# Changes to a minibinder against a DUF3859 domain-containing protein

The target is a DUF3859 domain-containing protein from the PVC group.

Target sequence: MKPIFQSLVVFRIFFSALFSLQAADENARFAKFEKDMSGVKLVGLFTIDGREGAPTKEEYTILSVKKIGKGDLFLFRARVKYGKTDITLPMPLPIKWAGDTPVISMDNLSIPGLGTFSAHVVIDGDKYAGTWKHGKVGGHLFGNISRIKIKEKKQSQEKPE

Starting binder sequence: DPGEAAAIAIYVFEEAGPKEAAIAYEILKPLLERVNEENGDDPAIRRAIRRLESLYRERQSQQ

Predicted starting complex, target first:
Amino acid sequence: MKPIFQSLVVFRIFFSALFSLQAADENARFAKFEKDMSGVKLVGLFTIDGREGAPTKEEYTILSVKKIGKGDLFLFRARVKYGKTDITLPMPLPIKWAGDTPVISMDNLSIPGLGTFSAHVVIDGDKYAGTWKHGKVGGHLFGNISRIKIKEKKQSQEKPE
Amino acid sequence: DPGEAAAIAIYVFEEAGPKEAAIAYEILKPLLERVNEENGDDPAIRRAIRRLESLYRERQSQQ
């Protein structure tokens, strides 16, 4: 009689089934995030801790978002504009989840020539809000998310008779 | 699949402008190395790393 062996086999079958359902649910969440965050613009404000005055305008254009690897990393292709800066970078960003709500959770990302960055940002529908740090300086950021309009298509320029 | 991660990284590098190429390379190569480790040293990912290195060298030679 090996009741422990029978229980172990049944447990493994149930665990495998639960893992398969969990994995499918996670893939749907990842695909939704990729779709929702690709081709969007984030327009808002940021503050600098210890600095008085009005918050500074910021704009991020997220051209594409793709899950990369088996961990929690998504590769963002992002255009960052503030002041005289206008640069497009690939940004591998960890995404954590509060239920189905995505949270950017970047800790000490070192970008050659630009320094070390941290950011923790909740994405809530058409809004974003969180904190940022660059070296020893940090602050808050927040704003709105909107879809980028596609203005230029060759096929759409074909004129009817 | 490992081919999709490889293709994404190469596409993203090819879309980088001349000013961004060095920074993009420094970000994407370690990322592919990490993905390769996660996939148990996958030949498709190793080929993508070599492809990325070759693409970057080509850009440097045009300076």
């Amino acid at each position: 009689m090996k009741p422990i062996f029978q229980s172990l086999v049944v447990f493994r079958i149930f665990f495998s089934a639960l893992f398969s359902l969990q994995a499918a649910d996670e893939n749907a969440r990842f695909a939704k995030f990729e779709k929702d965050m690709s081709g969007v613009k984030l327009v808002g404000l940021f503050t600098i801790d210890g600095r008085e005055g009005a918050p500074t305008k910021e704009e991020y254009t997220i051209l594409s978002v793709k899950k990369i690897g088996k961990g929690d990393l998504f590769l963002f292709r992002a255009r960052v504009k503030y002041g005289k800066t206008d640069i497009t970078l690939p940004m591998p960003l960890p995404i954590k989840w509060a239920g189905d709500t995505p949270v950017i959770s970047m800790d000490n990302l070192s970008i050659p020539g630009l320094g070390t960055f941290s950011a923790h940002v909740v994405i809530d529908g058409d809004k974003y809000a969180g904190t940022w740090k660059h070296g020893k300086v940090g602050g808050h950021l927040f704003g709105n998310i909107s879809r980028i309009k596609i203005k230029e298509k060759k096929q759409s320029q074909e004129k009817p008779e | 699949d490992p081919g999709e991660a490889a293709a994404i990284a190469i596409y993203v590098f090819e879309e980088a402008g001349p000013k961004e190429a060095a920074i993009a390379y420094e970000i994407l190569k370690p990322l592919l190395e990490r993905v390769n480790e996660e996939n148990g040293d996958d030949p498709a990912i190793r080929r993508a790393i070599r492809r990325l290195e070759s693409l970057y060298r080509e850009r440097q030679s045009q300076q």

All structures and binding outcomes here are computed predictions, and none has been measured.

1. Does glutamine in place of the binder's Glu20 leave binding stronger or weaker than in the starting design, the first reference? This helix 2 glutamate lies against the target's Ile87 and Thr88 and hydrogen-bonds to the Thr88 backbone. Predicted binding is far weaker. Gln20 keeps only the Ile87 contact, and a new hydrogen bond from the binder's Asn39 to the target's Lys70 does not compensate. A carboxylate probably accepts the backbone hydrogen bond better than an amide does.

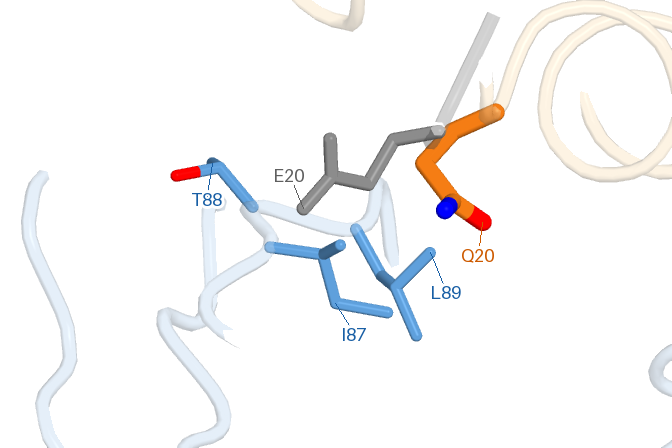
Glutamine (orange) in place of Glu20 (gray), with the target's Ile87, Thr88 and Leu89 in blue. In every panel, a dashed line is a polar contact in that particular model; a bond that most other predictions lack is treated as absent in the text.

2. How would glutamine in place of Glu15, which meets the target's Arg77 from helix 1, alter the interaction? It is predicted to strengthen it, and this candidate becomes the reference. Gln15 still rests against Arg77, so the contact apparently needs no negative charge, though the contacts do not explain the gain.

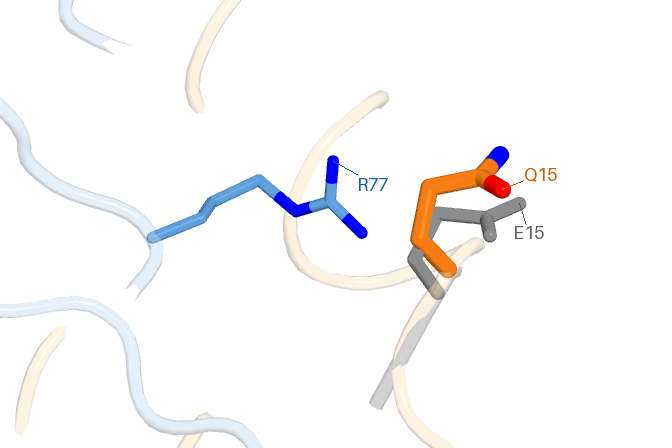
Glutamine in place of Glu15, with the target's Arg77.

3. Is it true or false that arginine in place of Glu4, a helix 1 residue with no lasting target contact, weakens binding? False: modelled binding is stronger, and the change is carried forward. Arg4 sits near the target's Lys66, where like charges should repel, so the local contacts do not account for the result. A less negative binder overall may help.

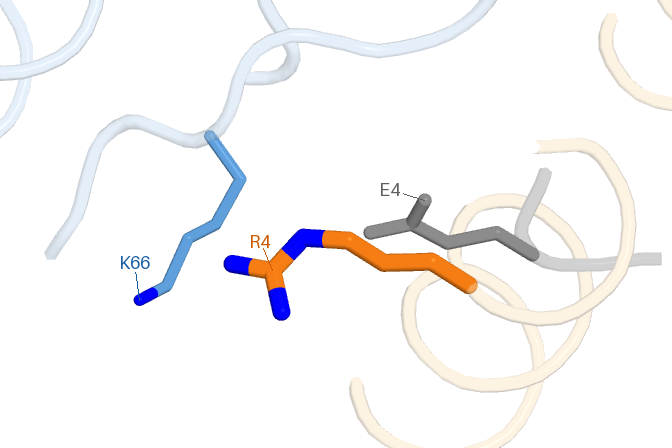
Arginine in place of Glu4, with the target's Lys66.

4. With Arg4 and Gln15 now in the binder, is glutamine in place of Glu20 good or bad news? The glutamate still touches the target's Ile87 and Thr88 and bonds to the latter's backbone. Bad news: predicted binding suffers. Gln20 again holds only Ile87, which supports the idea that the link to Thr88 depends on the carboxylate.

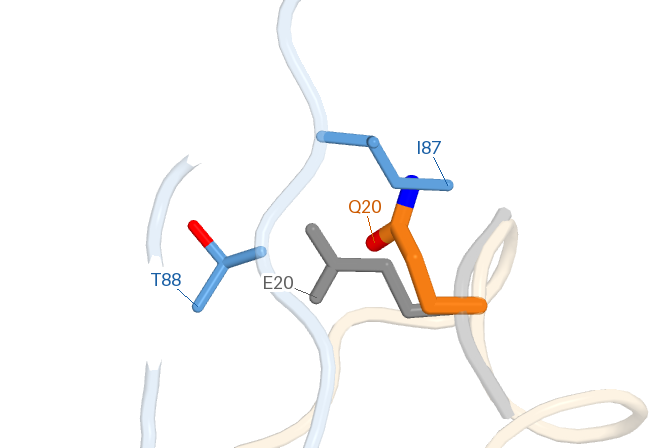
Glutamine in place of Glu20, with the target's Ile87 and Thr88.

5. Should we expect improvement from serine in place of Ala24, which rests on the target's Pro90 from helix 2? No, expect no meaningful difference, and the reference stays. Ser24 keeps the Pro90 contact, while the binder's Lys19 gains a hydrogen bond to the backbone of the target's Asp86. Serine seems small enough to fit the same space.

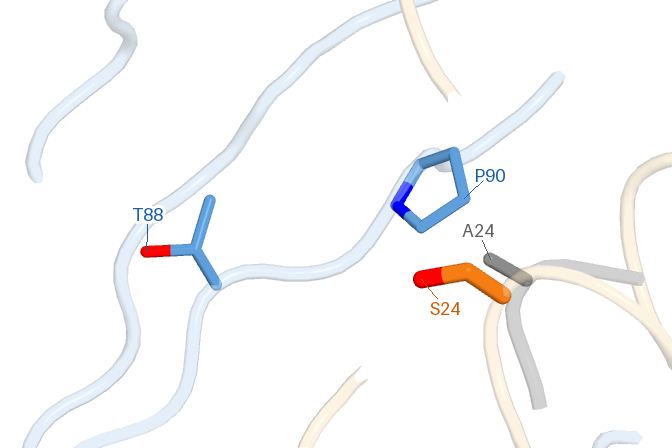
Serine in place of Ala24, with the target's Thr88 and Pro90.

6. Does a candidate with proline in place of Gly17 match, exceed or fall short of the reference? The glycine lies in a loop and makes no regular contact with the target. Computed binding falls far short. Pro17 makes no such contact either, so the cause is probably indirect: its rigid ring may distort the turn that positions helices 1 and 2.

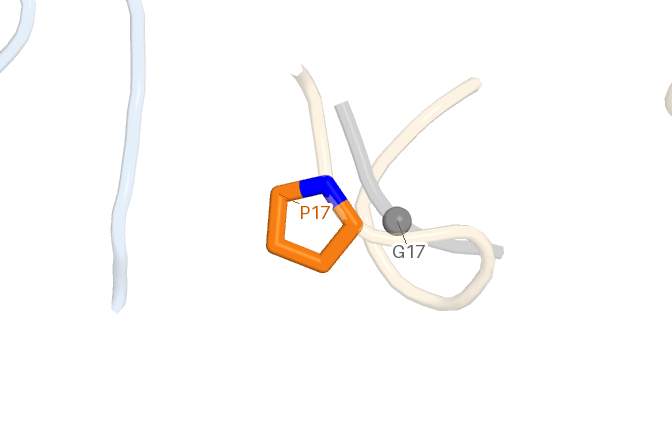
Proline in place of Gly17, with no target residue near enough to be drawn.

7. Does the binder fare better or worse with histidine in place of Glu38, the helix 2 residue that hydrogen-bonds to the backbone of the target's Lys70? It is predicted to bind far worse. The candidate cannot be placed reliably on the target, so the cause is uncertain. The lost bond, the lost charge or the bulk of the ring could each contribute.

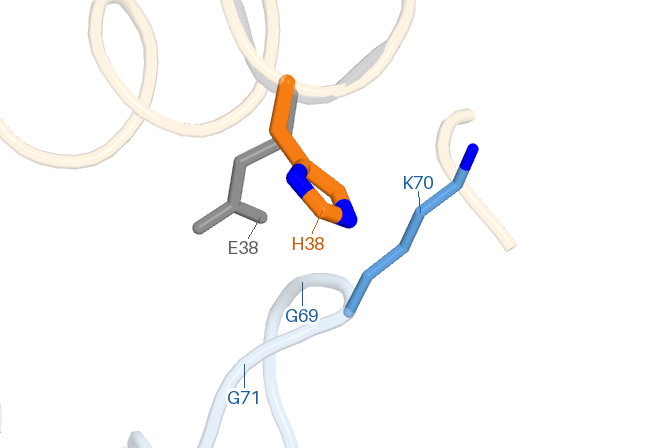
Histidine in place of Glu38, laid onto the reference's pose, with the target's Gly69, Lys70 and Gly71.

8. How would glycine in place of Ala7, methionine in place of Ile23 and tyrosine in place of Leu31 affect the interaction? Ala7, in helix 1, grazes the target's Pro160. In helix 2, Ile23 contacts the target's Leu89 and Pro112, and Leu31 its Ile68, Leu75 and Pro92. The modelled interaction weakens greatly, and no dependable bound arrangement emerges. Tyrosine may crowd the nonpolar patch and glycine may loosen the helix, but no single change can be blamed.

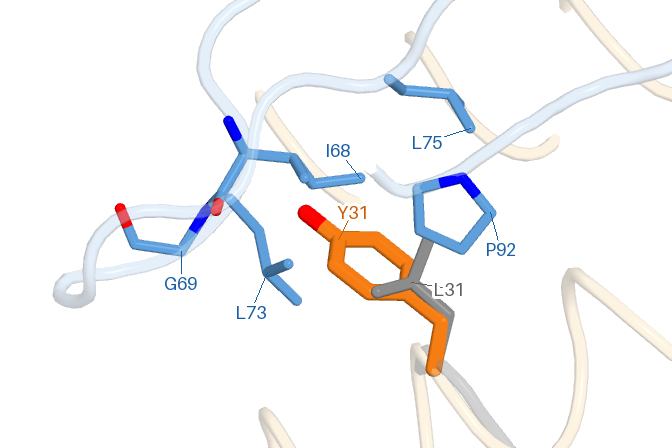
Tyrosine in place of Leu31, laid onto the reference's pose, with the target's Ile68, Leu73, Leu75 and Pro92.

9. Would a colleague be correct or mistaken to expect poorer binding with asparagine in place of Arg4, the helix 1 neighbour of the target's Lys66? Correct: predicted binding drops. Asn4 removes the pairing of like charges but has no stable target contact. Arginine's contribution to overall charge, or its greater tendency to form helix, may matter more than local repulsion.

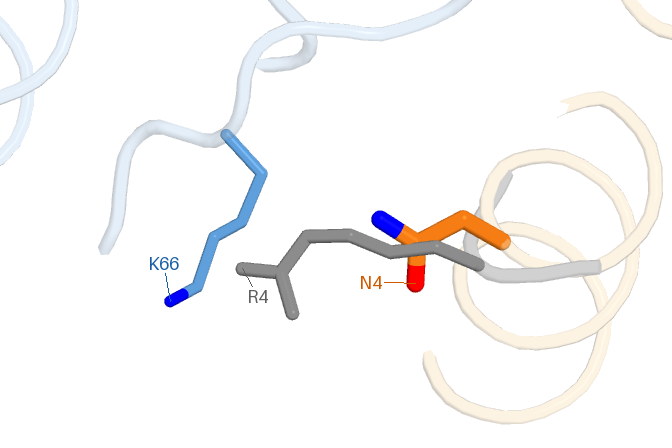
Asparagine in place of Arg4, with the target's Lys66.

10. Is it good or bad news to put glutamate in place of Gln15, aspartate in place of Glu20 and leucine in place of Pro30? Gln15 touches the target's Arg77, Glu20 engages its Ile87 and Thr88, and Pro30, in helix 2, has no regular target partner. The prediction is very bad news, with no trustworthy placement of the binder. Glu15 undoes an earlier gain and aspartate may be too short to reach the Thr88 backbone, but the effects cannot be separated.

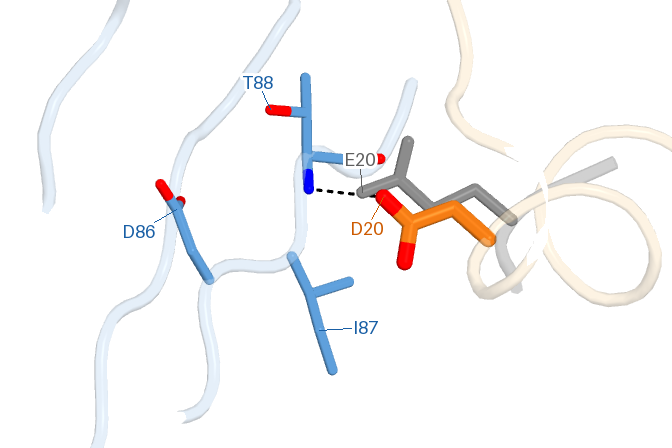
Aspartate in place of Glu20, with the target's Asp86, Ile87 and Thr88.

11. Should the binder improve with methionine in place of Leu28, leucine in place of Pro30 and leucine in place of Val35, all in helix 2? Leu28 sits against the target's Leu75 and Pro90, Val35 meets its Gly69, and Pro30 has no lasting contact. No, expect a steep decline. The binder finds no convincing position. Flexible methionine may fill the space of Leu28 poorly, though either other change could contribute.

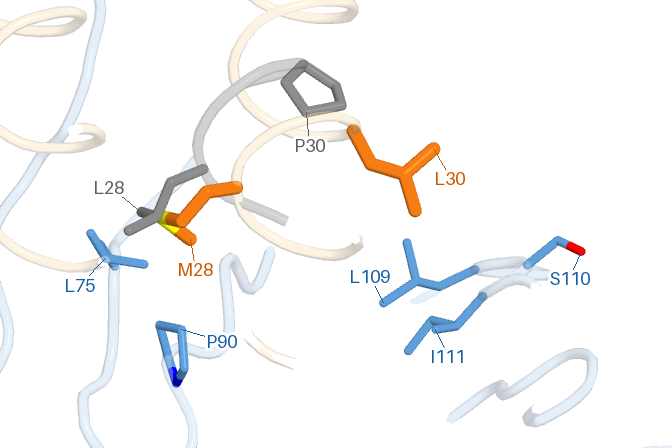
Methionine in place of Leu28 and leucine in place of Pro30, with the target's Leu75, Pro90 and Ile111.

12. Does a candidate with glutamate in place of Lys19, which brushes the target's Ile87 from helix 2, equal, beat or trail the reference? It trails far behind in predicted binding. Glu19 makes no consistent target contact. The target's Asp86 is nearby, so repulsion between the two acids is a plausible cause.

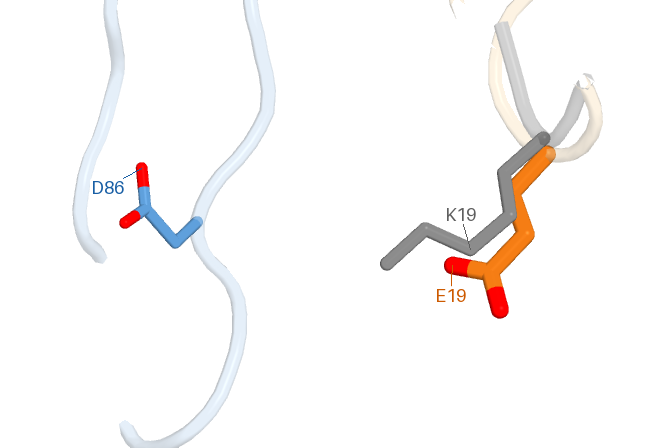
Glutamate in place of Lys19, with the target's Asp86.

13. With glutamine in place of Ile8, which leans on the target's Lys66 from helix 1, does the binder hold the target more or less tightly than the reference does? It is predicted to hold it less tightly. Gln8 still touches Lys66, but a branched hydrocarbon probably suits the nonpolar stem of that lysine better than a polar amide does.

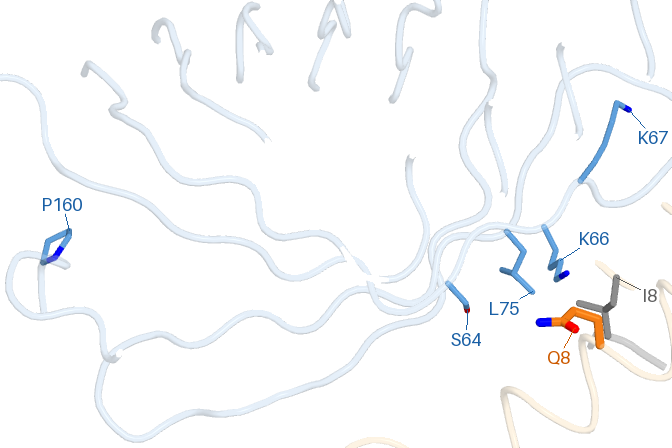
Glutamine in place of Ile8, with the target's Ser64, Lys66, Lys67 and Leu75.

14. What would tyrosine in place of Ala7, which only skims the target's Pro160, do to the interaction? It would likely leave predicted binding as it is, and the change is not kept. Tyr7 finds no steady partner on the target, suggesting that the ring has room here but adds little.

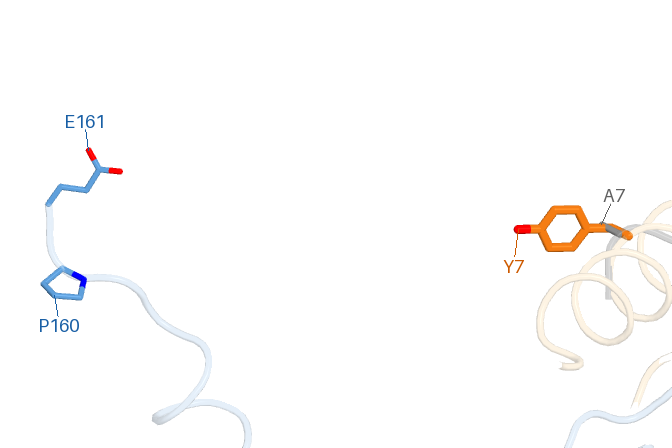
Tyrosine in place of Ala7, with the target's Pro160 and Glu161.

15. Is it true or false that binding weakens with arginine in place of Ala7, valine in place of Ile27 and tyrosine in place of Glu38? Ala7 grazes the target's Pro160, Ile27 in helix 2 covers its Pro90 and Pro92, and Glu38 bonds to its Lys70 backbone. True: computed binding is far poorer, with no reliable bound structure. Valine may cover the prolines less fully, and a ring at position 38 again accompanies a large loss, but neither is tested alone here.

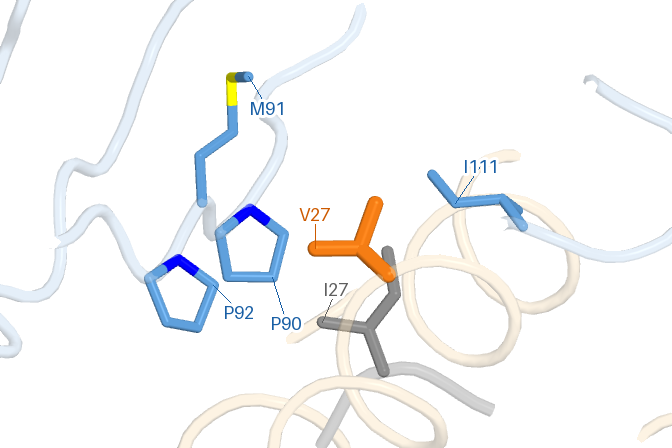
Valine in place of Ile27, with the target's Pro90, Met91, Pro92 and Ile111.

16. Are glutamine in place of Ile8, tyrosine in place of Val12 and phenylalanine in place of Leu28 good or bad news? Ile8 contacts the target's Lys66, Val12 in helix 1 its Leu75, Arg77 and Pro90, and Leu28 its Leu75 and Pro90. Bad news: predicted binding suffers heavily, and the binder's position becomes uncertain. Gln8 is already unfavorable alone, and two aromatic rings may overfill the space above Leu75 and Pro90.

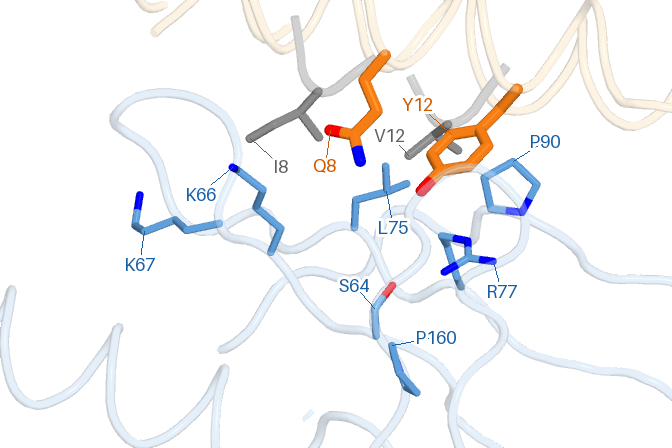
Tyrosine in place of Val12 and glutamine in place of Ile8, with the target's Lys66, Leu75, Arg77 and Pro90.

17. If we put valine in place of Ala24, against the target's Pro90, should the binder improve? No, expect a decline. Val24 still touches Pro90, but the binder's Glu20 loses both its contact and its hydrogen bond with the target's Thr88, and the binder's Leu28 leaves the target's Leu75. The branched side chain seems to wedge helix 2 away, where alanine and serine fit.

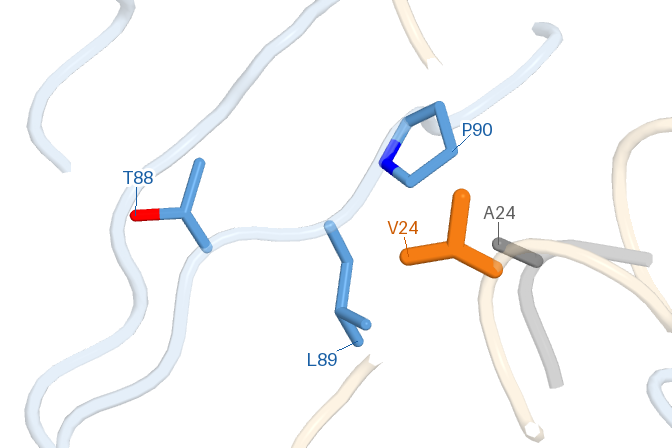
Valine in place of Ala24, with the target's Thr88, Leu89 and Pro90.

18. Does a candidate with serine in place of Ala24, arginine in place of Glu33 and leucine in place of Val35 match, exceed or fall short of the reference? Along helix 2, Ala24 touches the target's Pro90, Val35 touches its Gly69, and Glu33 has no regular contact. It exceeds it in predicted binding and becomes the reference. Ser24 stays on Pro90, Leu35 reaches the target's Ile68, Arg33 has no steady target partner, and the binder's Lys19 bonds to the target's Asp86 backbone. The binder's Arg4, Leu31 and Glu38 part from the target's Lys66, Ile68 and Lys70, respectively. Ser24 alone is neutral, so the gain may come from leucine's longer nonpolar reach, the charge reversal or the combination.

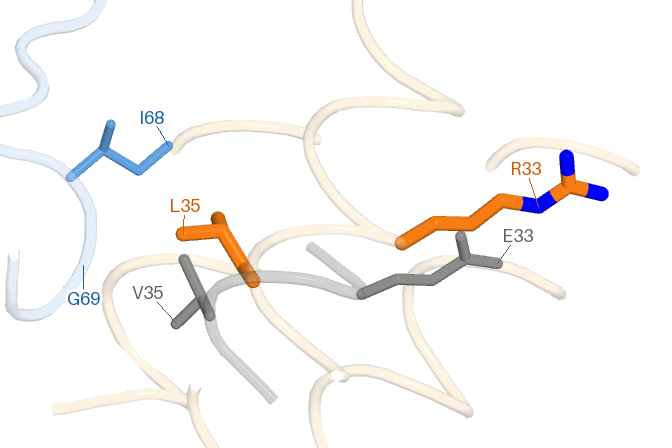
Leucine in place of Val35 and arginine in place of Glu33, with the target's Ile68 and Gly69.

19. Does the binder do better or worse with methionine in place of Glu26, arginine in place of Glu37 and phenylalanine in place of Ile45? Glu26 meets the target's Pro112 from helix 2, while Glu37 in that helix and Ile45 in helix 3 lack lasting contacts. Neither: modelled binding looks about equal, and the reference stays. Met26 keeps the Pro112 contact and the other two gain none, which may be why little shifts.

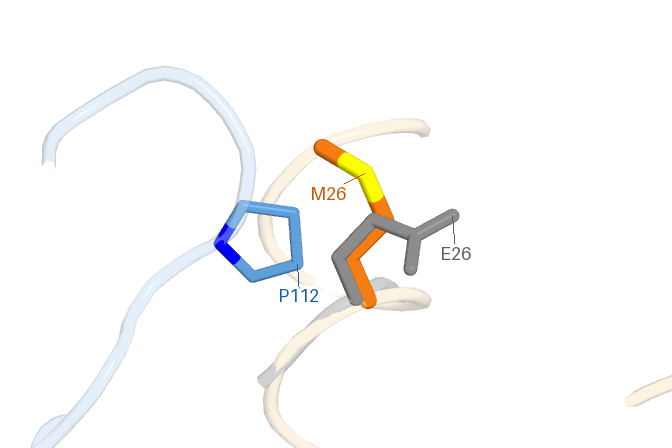
Methionine in place of Glu26, with the target's Pro112.

The best design overall is candidate 18, which differs from the start by Arg4, Gln15, Ser24, Arg33 and Leu35. It is predicted to bind far better than the starting design, and its interface is modelled with confidence.

Final binder sequence: DPGRAAAIAIYVFEQAGPKEAAISYEILKPLLRRLNEENGDDPAIRRAIRRLESLYRERQSQQ

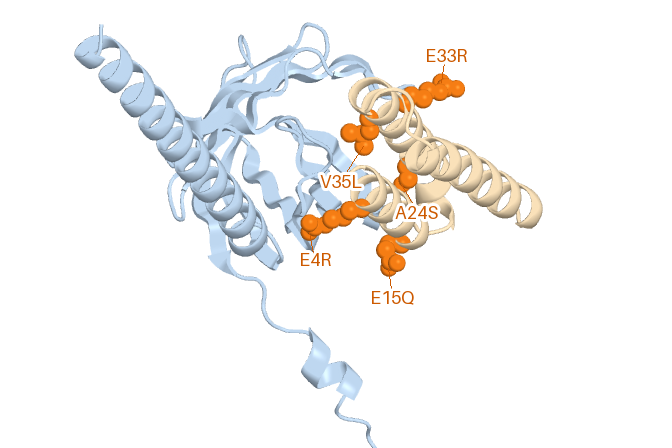
The final complex, with the target in pale blue, the binder in pale orange and the side chains that differ from the start as orange spheres.

The predictions favor a binder that lays aliphatic side chains across the target's strands. The binder's Val12, Ile27, Leu28 and Leu31 cover the target's Leu75, Pro90 and Pro92. Around them, the binder's Ile8, Ile23 and Leu35 meet the target's Lys66, Leu89 and Ile68, respectively. Binder position 24, on the target's Pro90, does best with a small residue, alanine or serine.

Among the binder's polar residues, the predictions favor Glu20 and Lys19, which bond to the target's backbone at Thr88 and Asp86, along with glutamine at 15 and arginine at 4. The backbone bond made by Glu38 appears dispensable, although histidine there fares badly.

The predictions argue against glutamine at binder positions 8 or 20, an acid at 19, valine at 24 and proline at loop position 17. Aromatic rings at 12, 28 and 31 also look risky, though they appear only alongside other changes.